# Substitutions in an antibody against Transmembrane and TPR repeat-containing protein 2

The starting design is an antibody Fv with no reliable position on its target, a sequence from arthropod Transmembrane and TPR repeat-containing protein 2. All structures and binding changes here are computed predictions, not observations.

Target: MHKQPPPLCFHQSLTLPSFSITAYGNLANILSSQGKKEEAEWAYKKALSYRSNMADVHYNLGILFQEQKRYHEALQEYKLAIQFRPRMASE

Starting design: VH: QVHLEESGGGLVKPGGSLRLSCVASGFTFSDYDMSWIRQAPGKGLEWLSYIDGETGDTSNADSMKGRFTISRDNARSSLYLQVHSLRVEDTAVYYCARLGDDDSDSYFSFAHWGQGTLVTVSS VL: QSALTQPPSASGTPGQRVTISCSGSSSNRGIVLVHWYQQLPGTAPKLLIYSDNKRPSGVPDRFSGSRSGTSASLAISGLRSEDEADYYCAALDRTLEGLVFGTGTKVTVL

Computed backbone of the complex, before any changes:
């Protein structure tokens, strides 16, 4: 039968007007690939505000910071990426 | 070849309900997010709702909350919009649209549209 | 849901270049990933430009798009009679956290 959804994620998804949490990660990747770094940072952080433990999002945000020579911020994101993911070759 | 075909429109009295359908073909339906968009006669386009292809997570425009419910049936390659408590201002052509095309950069665009189904709300 | 601002109409003679502007409201509205749709009379909209400046397969290169900040532009070079249509921009609005359409521009070929 129906399981009760997690309260926090369900409430926050009801406040998002147009897109899913994974869509914000995809948006960020598009913006980053286009060199729109400020907008990409916003989108990555938006996705993480709804689910903070997405290792691939932390990794990609770290890359974005590194490309901007923001090395301390990049390091912090890479640490979080390692913390939140199982061992995978793709990273 | 991507094809989207809407149906279920018609004449409805104010306060009535309709279920709009969109049958998809020419692509793996569950791989793509979908939306409903409407256009009142002589007016512009209005986004209504979105549904994730994989998770089924939905989002609706604030103005449509509580009256419109988007859903999908991936086994039948079908998208639905249940519309309740219809008002005269809901008179419009309703389009289903697929998000994205072959280029991943196109994801946030409505790359493919059906031809629409007309809903007329009149006494 | 706020609409993006477009001129209600634009016109040109065959061969001319026509531009259509699309803008968000004041500086507190962040517009990203502008798309353009062409709607020929009596038909569904068709994706013309995506992600500010990219053309889907099959769209002629006389259609081009650009964006600077919260303003975007569609250009139609070498205007042809079959370009007579309504044109809509759309964008993700970061403040509303949703997709919004422009008010639409009717292009007339004189």
């Amino acid at each position: 039968m129906h399981k009760q959804p997690p309260p926090l994620c369900f409430h926050q998804s009801l406040t998002l007007p147009s897109f899913s949490i994974t869509a914000y990660g995809n948006l960020a990747n598009i913006l980053s690939s286009q060199g729109k770094k400020e907008e990409a940072e916003w989108a990555y952080k938006k996705a993480l505000s709804y689910r903070s433990n997405m290792a691939d999002v932390h990794y990609n945000l770290g890359i974005l910071f590194q490309e901007q020579k923001r090395y301390h911020e990049a390091l912090q994101e890479y640490k979080l990426a390692i913390q939140f993911r199982p061992r995978m070759a793709s990273e | 070849q991507v094809h989207l075909e809407e149906s279920g429109g018609g004449l409805v009295k104010p306060g009535g309900s309709l279920r709009l359908s969109c049958v998809a073909s020419g692509f793996t339906f569950s791989d793509y997010d979908m939306s409903w968009i409407r256009q009142a006669p002589g007016k512009g386009l209005e986004w209504l709702s979105y549904i994730d292809g994989e998770t089924g997570d939905t989002s609706n425009a604030d103005s449509m909350k509580g009256r419109f419910t988007i859903s999908r049936d991936n086994a039948r390659s079908s998208l639905y919009l249940q519309v309740h408590s219809l008002r005269v201002e809901d008179t419009a052509v309703y389009y289903c649209a697929r998000l994205g095309d072959d280029d991943s950069d196109s994801y946030f665009s409505f790359a493919h549209w059906g031809q629409g189904t007309l809903v007329t709300v009149s006494s | 849901q706020s609409a993006l601002t477009q001129p209600p109409s634009a016109s040109g003679t065959p061969g001319q270049r026509v531009t259509i502007s699309c803008s968000g409201s004041s500086s507190n509205r962040g517009i990203v990933l502008v798309h353009w749709y062409q709607q020929l009379p009596g038909t569904a909209p068709k994706l013309l430009i995506y992600s500010d400046n990219k053309r889907p397969s099959g769209v002629p290169d006389r259609f081009s798009g650009s964006r600077s900040g919260t303003s975007a532009s569609l250009a139609i070079s070498g205007l042809r009679s079959e370009d007579e249509a309504d044109y809509y921009c759309a964008a993700l609005d970061r403040t509303l956290e949703g997709l919004v359409f422009g008010t639409g521009t009717k292009v007339t070929v004189l």

Residues are numbered sequentially along each chain. Each mutant is made from, and compared with, the best design so far, called the reference.

## Heavy-chain Y50->L

Heavy-chain Y50, in CDR-H2, has no dependable contacts. Would leucine tighten or loosen the predicted grip?

Loosen it. The aromatic ring and hydroxyl are gone, but the placement is too uncertain to show why that matters.

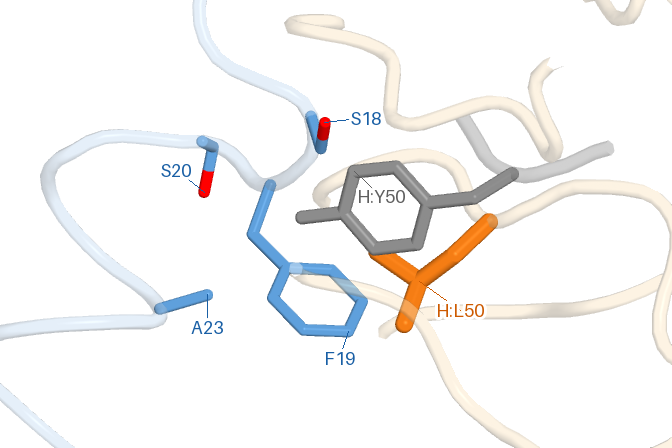
Heavy-chain Y50->L is shown with target S18, F19, S20 and A23, the old side chain gray, the new one orange and the target blue. These views use one predicted model apiece and draw its polar contacts as dashes; the text follows the consensus of the predictions, so the two can differ.

## Heavy-chain D105->F

Heavy-chain D105 lies in CDR-H3, its partners unknown. Does exchanging its charge for a hydrophobic ring sacrifice binding strength?

Yes, predicted strength falls. No trustworthy contacts emerge to explain the loss.

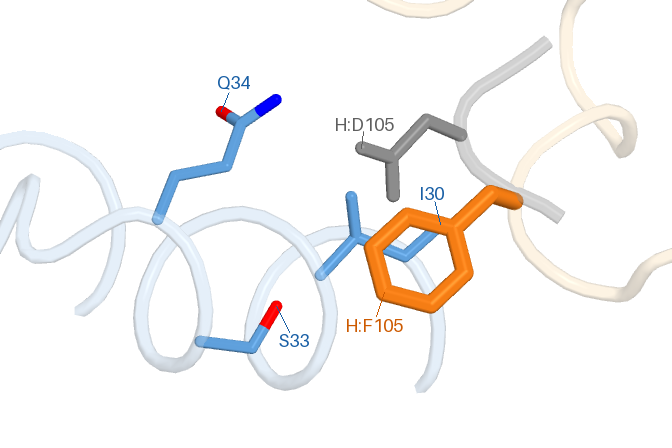
Heavy-chain D105->F appears with target I30, S33 and Q34.

## Light-chain D52->Q and L99->F

These substitutions neutralize a CDR-L2 acid and add a ring to CDR-L3, both at positions without established contacts. Is the mutant a tighter or a looser binder?

Looser, by prediction. The antibody remains unsettled, and neither substitution can be blamed alone.

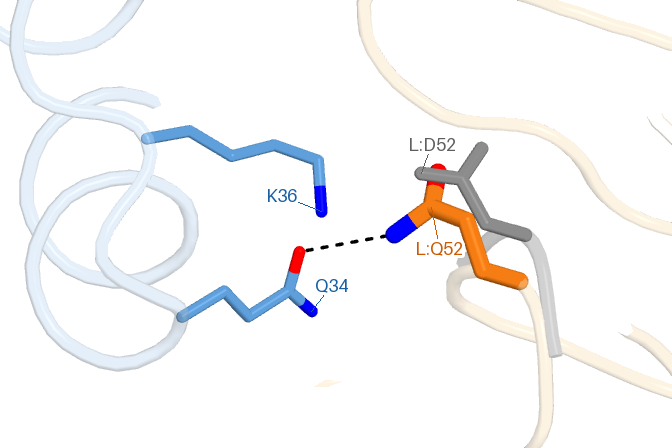
Light-chain D52->Q is drawn with target Q34 and K36.

## Heavy-chain S104->V, light-chain L33->V and L96->W

Would branched valines in CDR-H3 and CDR-L1, plus a bulky tryptophan in CDR-L3, tighten or loosen the modelled grip?

Loosen it. With the interface undefined before and after, the cause stays open.

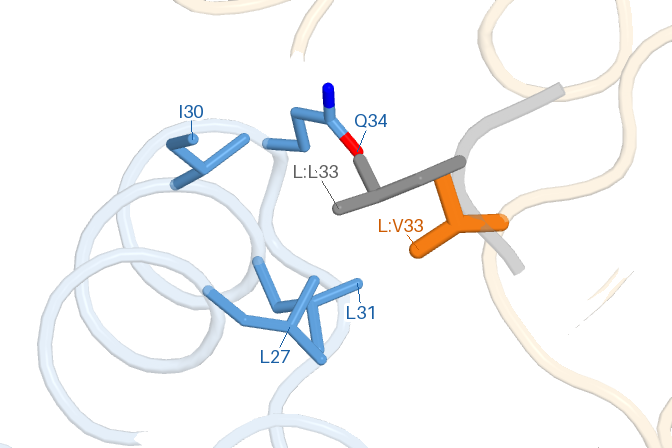
Light-chain L33->V is shown with target L27, I30, L31 and Q34.

## Heavy-chain F108->V and light-chain R94->F

CDR-H3 gives up a ring, while CDR-L3 gains one in place of a positive charge. Does this sacrifice binding strength?

Yes, computed strength drops. Either original side chain may be useful, but the pair cannot tell us which.

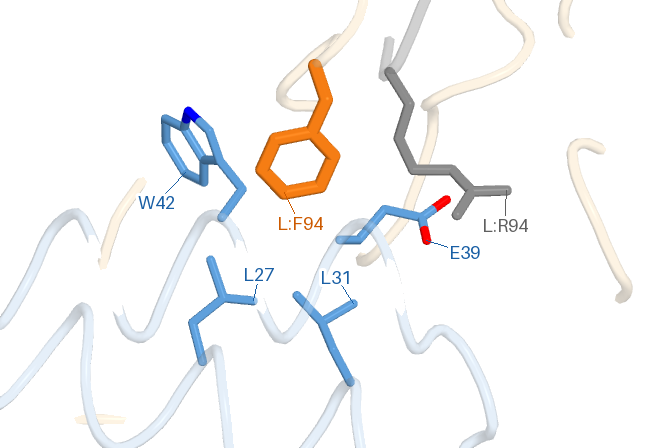
Light-chain R94->F appears with target L27, L31, E39 and W42, the old binder overlaid on the new pose.

## Light-chain V32->D, S51->L and L99->I

This mutant adds an acid to CDR-L1, makes CDR-L2 more hydrophobic and moves a side-chain branch in CDR-L3. Is it tighter or looser than the reference?

Looser, as modelled. No credible binding geometry appears to suggest why.

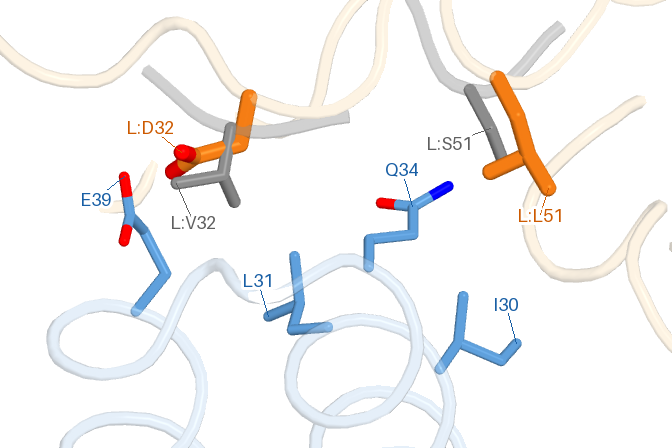
Light-chain V32->D and S51->L are drawn with target I30, L31, Q34 and E39.

## Heavy-chain F108->I, light-chain R94->H and L99->T

Would these smaller side chains in CDR-H3 and CDR-L3 tighten or loosen the expected grip?

Loosen it, with placement still uncertain. Replacing heavy-chain F108 and light-chain R94 again accompanies a loss, hinting that at least one is worth keeping.

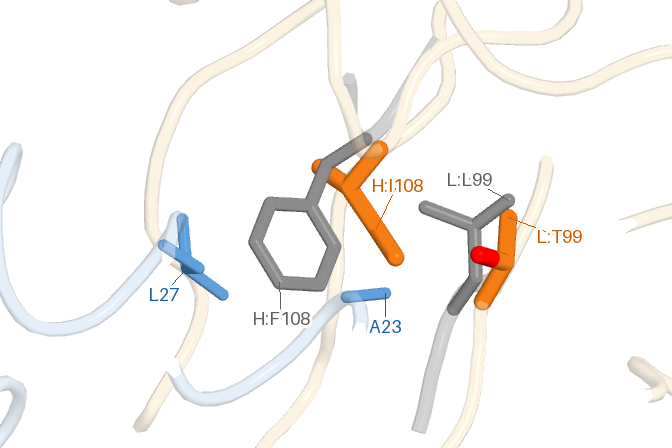
Heavy-chain F108->I and light-chain L99->T appear with target A23 and L27, the old binder superimposed on the new pose.

## Heavy-chain D57->E

Heavy-chain D57, in CDR-H2, has no assured partner. Does lengthening it by a methylene sacrifice binding strength?

No, predicted strength is roughly preserved, perhaps because the charge is too. The pose stays doubtful, and the starting design remains the reference.

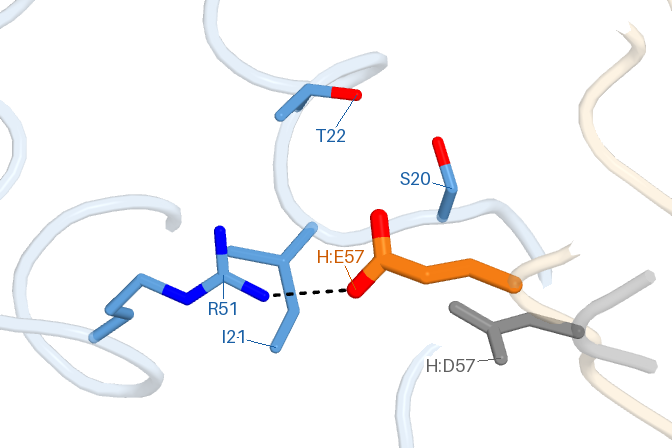
Heavy-chain D57->E is shown with target S20, I21, T22 and R51.

## Light-chain L99->N

Light-chain L99 has no clear contacts. Does a polar amide of similar size make a tighter or a looser binder?

Looser, by computation. Contacts remain unresolved, but this isolated substitution suggests that the position prefers hydrophobic surface.

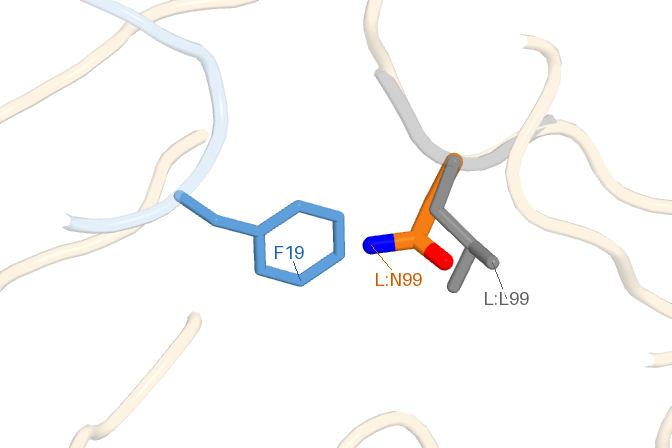
Light-chain L99->N is drawn with target F19.

## Heavy-chain Y50->V and Y107->L, light-chain D52->T

Aliphatic side chains replace tyrosines in CDR-H2 and CDR-H3, and threonine replaces the CDR-L2 acid. Would this tighten or loosen the predicted grip?

Loosen it. Neither design sits definitely enough for contacts to identify the culprit.

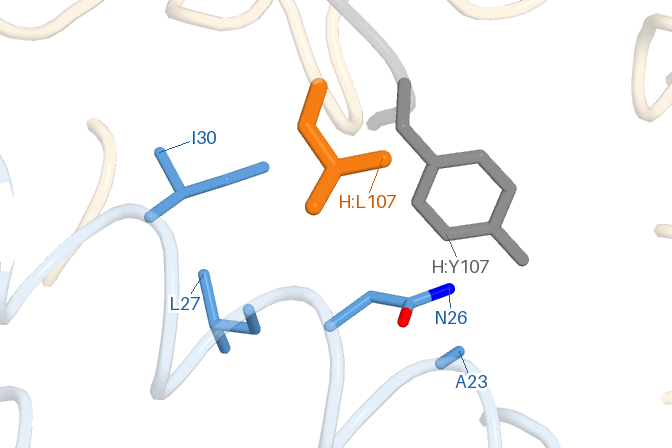
Heavy-chain Y107->L appears with target A23, N26, L27 and I30.

## Light-chain L99->W

Tryptophan replaces the CDR-L3 leucine, whose partners are still unknown. Does this sacrifice binding strength?

No, predicted strength improves, and this mutant becomes the reference. A credible pose appears, with light-chain W99 resting against target F19. The broad indole plausibly offers packing surface that leucine and asparagine lack. The earlier phenylalanine, isoleucine and threonine are also smaller, although accompanying substitutions obscure their effects.

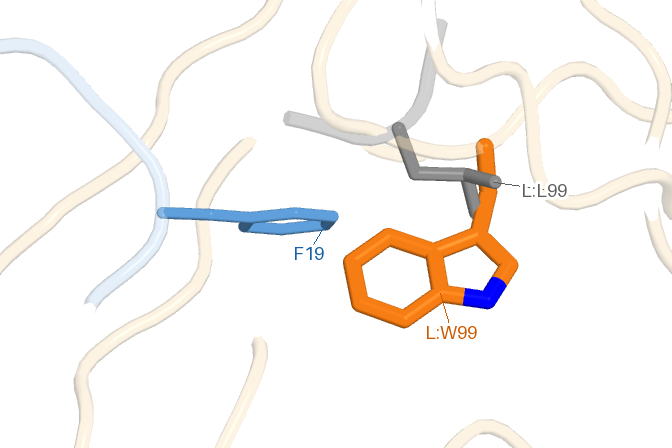
Light-chain L99->W is shown with target F19.

## Heavy-chain T58->Y and light-chain S51->N

Heavy-chain T58, in CDR-H2, shares a backbone-to-backbone hydrogen bond with target S18, while the backbone of light-chain S51 bonds to target Q34. With tyrosine and asparagine there, is the mutant tighter or looser than the reference?

Tighter, as modelled, and both substitutions carry forward. Heavy-chain Y58 keeps the backbone bond and adds packing against target P17, whereas light-chain N51 only grazes target I30 and Q34. Elsewhere, heavy-chain Y107 loses its packing with target A23, and heavy-chain F108 with target F19. Aromatic rings pair well with proline, which may explain the gain, but neither substitution is tested alone.

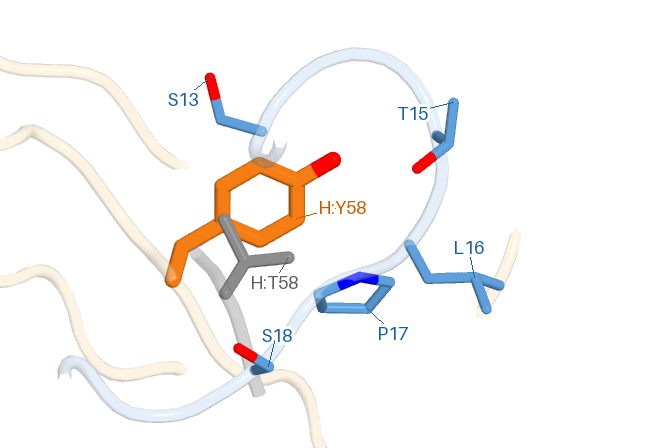
Heavy-chain T58->Y is drawn with target S13, T15, L16, P17 and S18.

## Heavy-chain D105->N, light-chain L92->I and G98->L

Heavy-chain D105 brushes target I30. In CDR-L3, light-chain L92 lies against target F19 and L27, and light-chain G98 skims that same F19. Would an amide, an isoleucine and a leucine, respectively, tighten or loosen the computed grip?

Tighten it, giving a new reference with a shifted pose. Heavy-chain N105 now presses against target I30, perhaps because a neutral amide is easier than an acid to bury beside a hydrophobic residue. Phenylalanine fared worse here in the starting design, so size may matter too. Light-chain I92 keeps only target F19, and light-chain L98 just reaches target S18.

Heavy-chain W47 and Y50 also settle against target S18, and that tyrosine hydrogen-bonds to the backbone of target S20. In exchange, heavy-chain D52 gives up its packing with target S20, and heavy-chain Y58 releases target P17 and S18. The benefit may come from this whole rearrangement and cannot be assigned to one substitution.

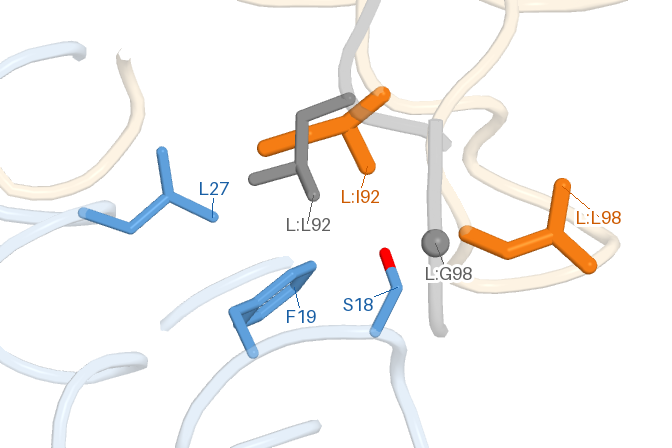
Light-chain L92->I and G98->L appear with target S18, F19 and L27, the old binder overlaid on the new pose.

## Heavy-chain Y107->P, light-chain I92->L and R94->L

Heavy-chain Y107 covers target F19 and A23 and hydrogen-bonds to the backbone of target S20. Light-chain I92 meets target F19, while light-chain R94 forms a salt bridge with target E38 and leans on target W42. Does replacing all three sacrifice binding strength?

Yes, predicted strength falls sharply, and the antibody no longer has a reliable position. Proline removes a ring and hydroxyl and constrains CDR-H3, while leucine cannot form the salt bridge. Both are plausible causes, more so than light-chain I92->L, which restores a residue present in earlier bound poses.

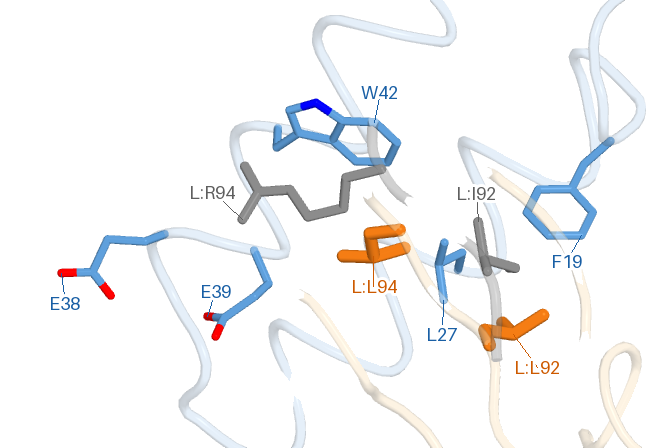
Light-chain R94->L and I92->L are shown with target F19, L27, E38, E39 and W42.

## Heavy-chain Y58->W, N105->R and F108->Y

Heavy-chain Y58 now only grazes target F10, H11 and L16. Heavy-chain N105 contacts target I30, and heavy-chain F108 nestles among target F19, A23, L27 and I30. With all three enlarged, is the mutant a tighter or a looser binder?

Much looser, by prediction, despite new contacts. Heavy-chain W58 meets target Q12. Heavy-chain R105 and Y108 retain the earlier packing and add hydrogen bonds, the first to target S33 and the second to the backbones of target A23 and L27. Light-chain I92, E97 and W99 gain contacts with target L27, S18 and F19, respectively.

However, heavy-chain W47 and S59 lose packing with target S18 and L16, and heavy-chain Y50 loses its bond to target S20. Those losses, or burying a hydroxyl in a hydrophobic patch, may be costly, but the contacts do not clearly explain so large a drop.

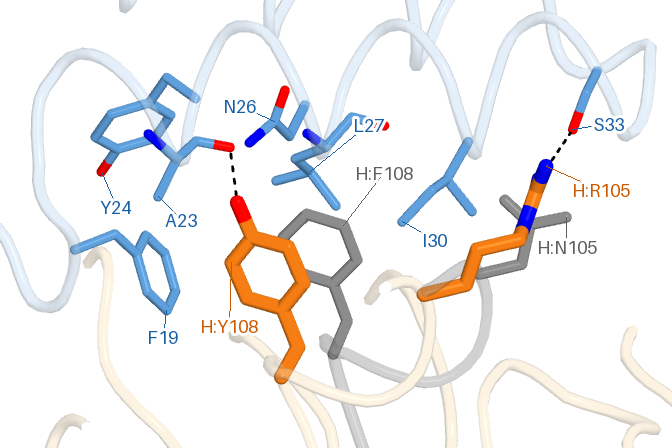
Heavy-chain F108->Y and N105->R are drawn with target F19, A23, L27, I30 and S33.

## What the target wants

The best design carries heavy-chain T58->Y and D105->N with light-chain S51->N, L92->I, G98->L and L99->W. It is predicted to bind far better than the start, with moderate confidence in its interface.

Final design: VH: QVHLEESGGGLVKPGGSLRLSCVASGFTFSDYDMSWIRQAPGKGLEWLSYIDGETGDYSNADSMKGRFTISRDNARSSLYLQVHSLRVEDTAVYYCARLGDDDSNSYFSFAHWGQGTLVTVSS VL: QSALTQPPSASGTPGQRVTISCSGSSSNRGIVLVHWYQQLPGTAPKLLIYNDNKRPSGVPDRFSGSRSGTSASLAISGLRSEDEADYYCAAIDRTLELWVFGTGTKVTVL

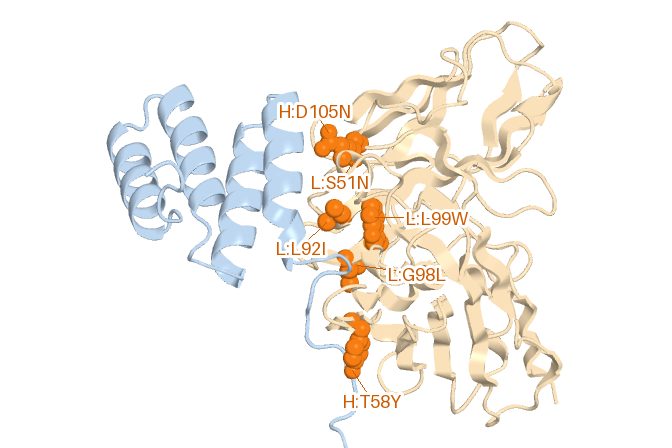
The final complex shows the target in pale blue, the antibody in pale orange and side chains that differ from the start as orange spheres.

The predictions favor hydrophobic cover over target F19, A23, L27, I30 and L31, supplied by aromatic heavy-chain Y50, Y107 and F108 and aliphatic light-chain L33 and I92. Both tyrosines also hydrogen-bond to the backbone of target S20. A neutral amide appears to suit heavy-chain position 105. Tryptophan at light-chain position 99 is the only improvement shown in isolation, although in the final pose it contributes a backbone bond to target S18 rather than packing with target F19.

Around this core, the models favor complementary polar groups: light-chain R94 and R67 opposite target E38 and E39, light-chain E97 engaging target K46, Y24 and Y50, and light-chain D52 bonding to target Q34.

They disfavor leucine at heavy-chain position 50, phenylalanine at heavy-chain position 105 and asparagine at light-chain position 99. Replacing heavy-chain Y107, heavy-chain F108 or light-chain R94 also looks risky, though that evidence comes only from combined substitutions.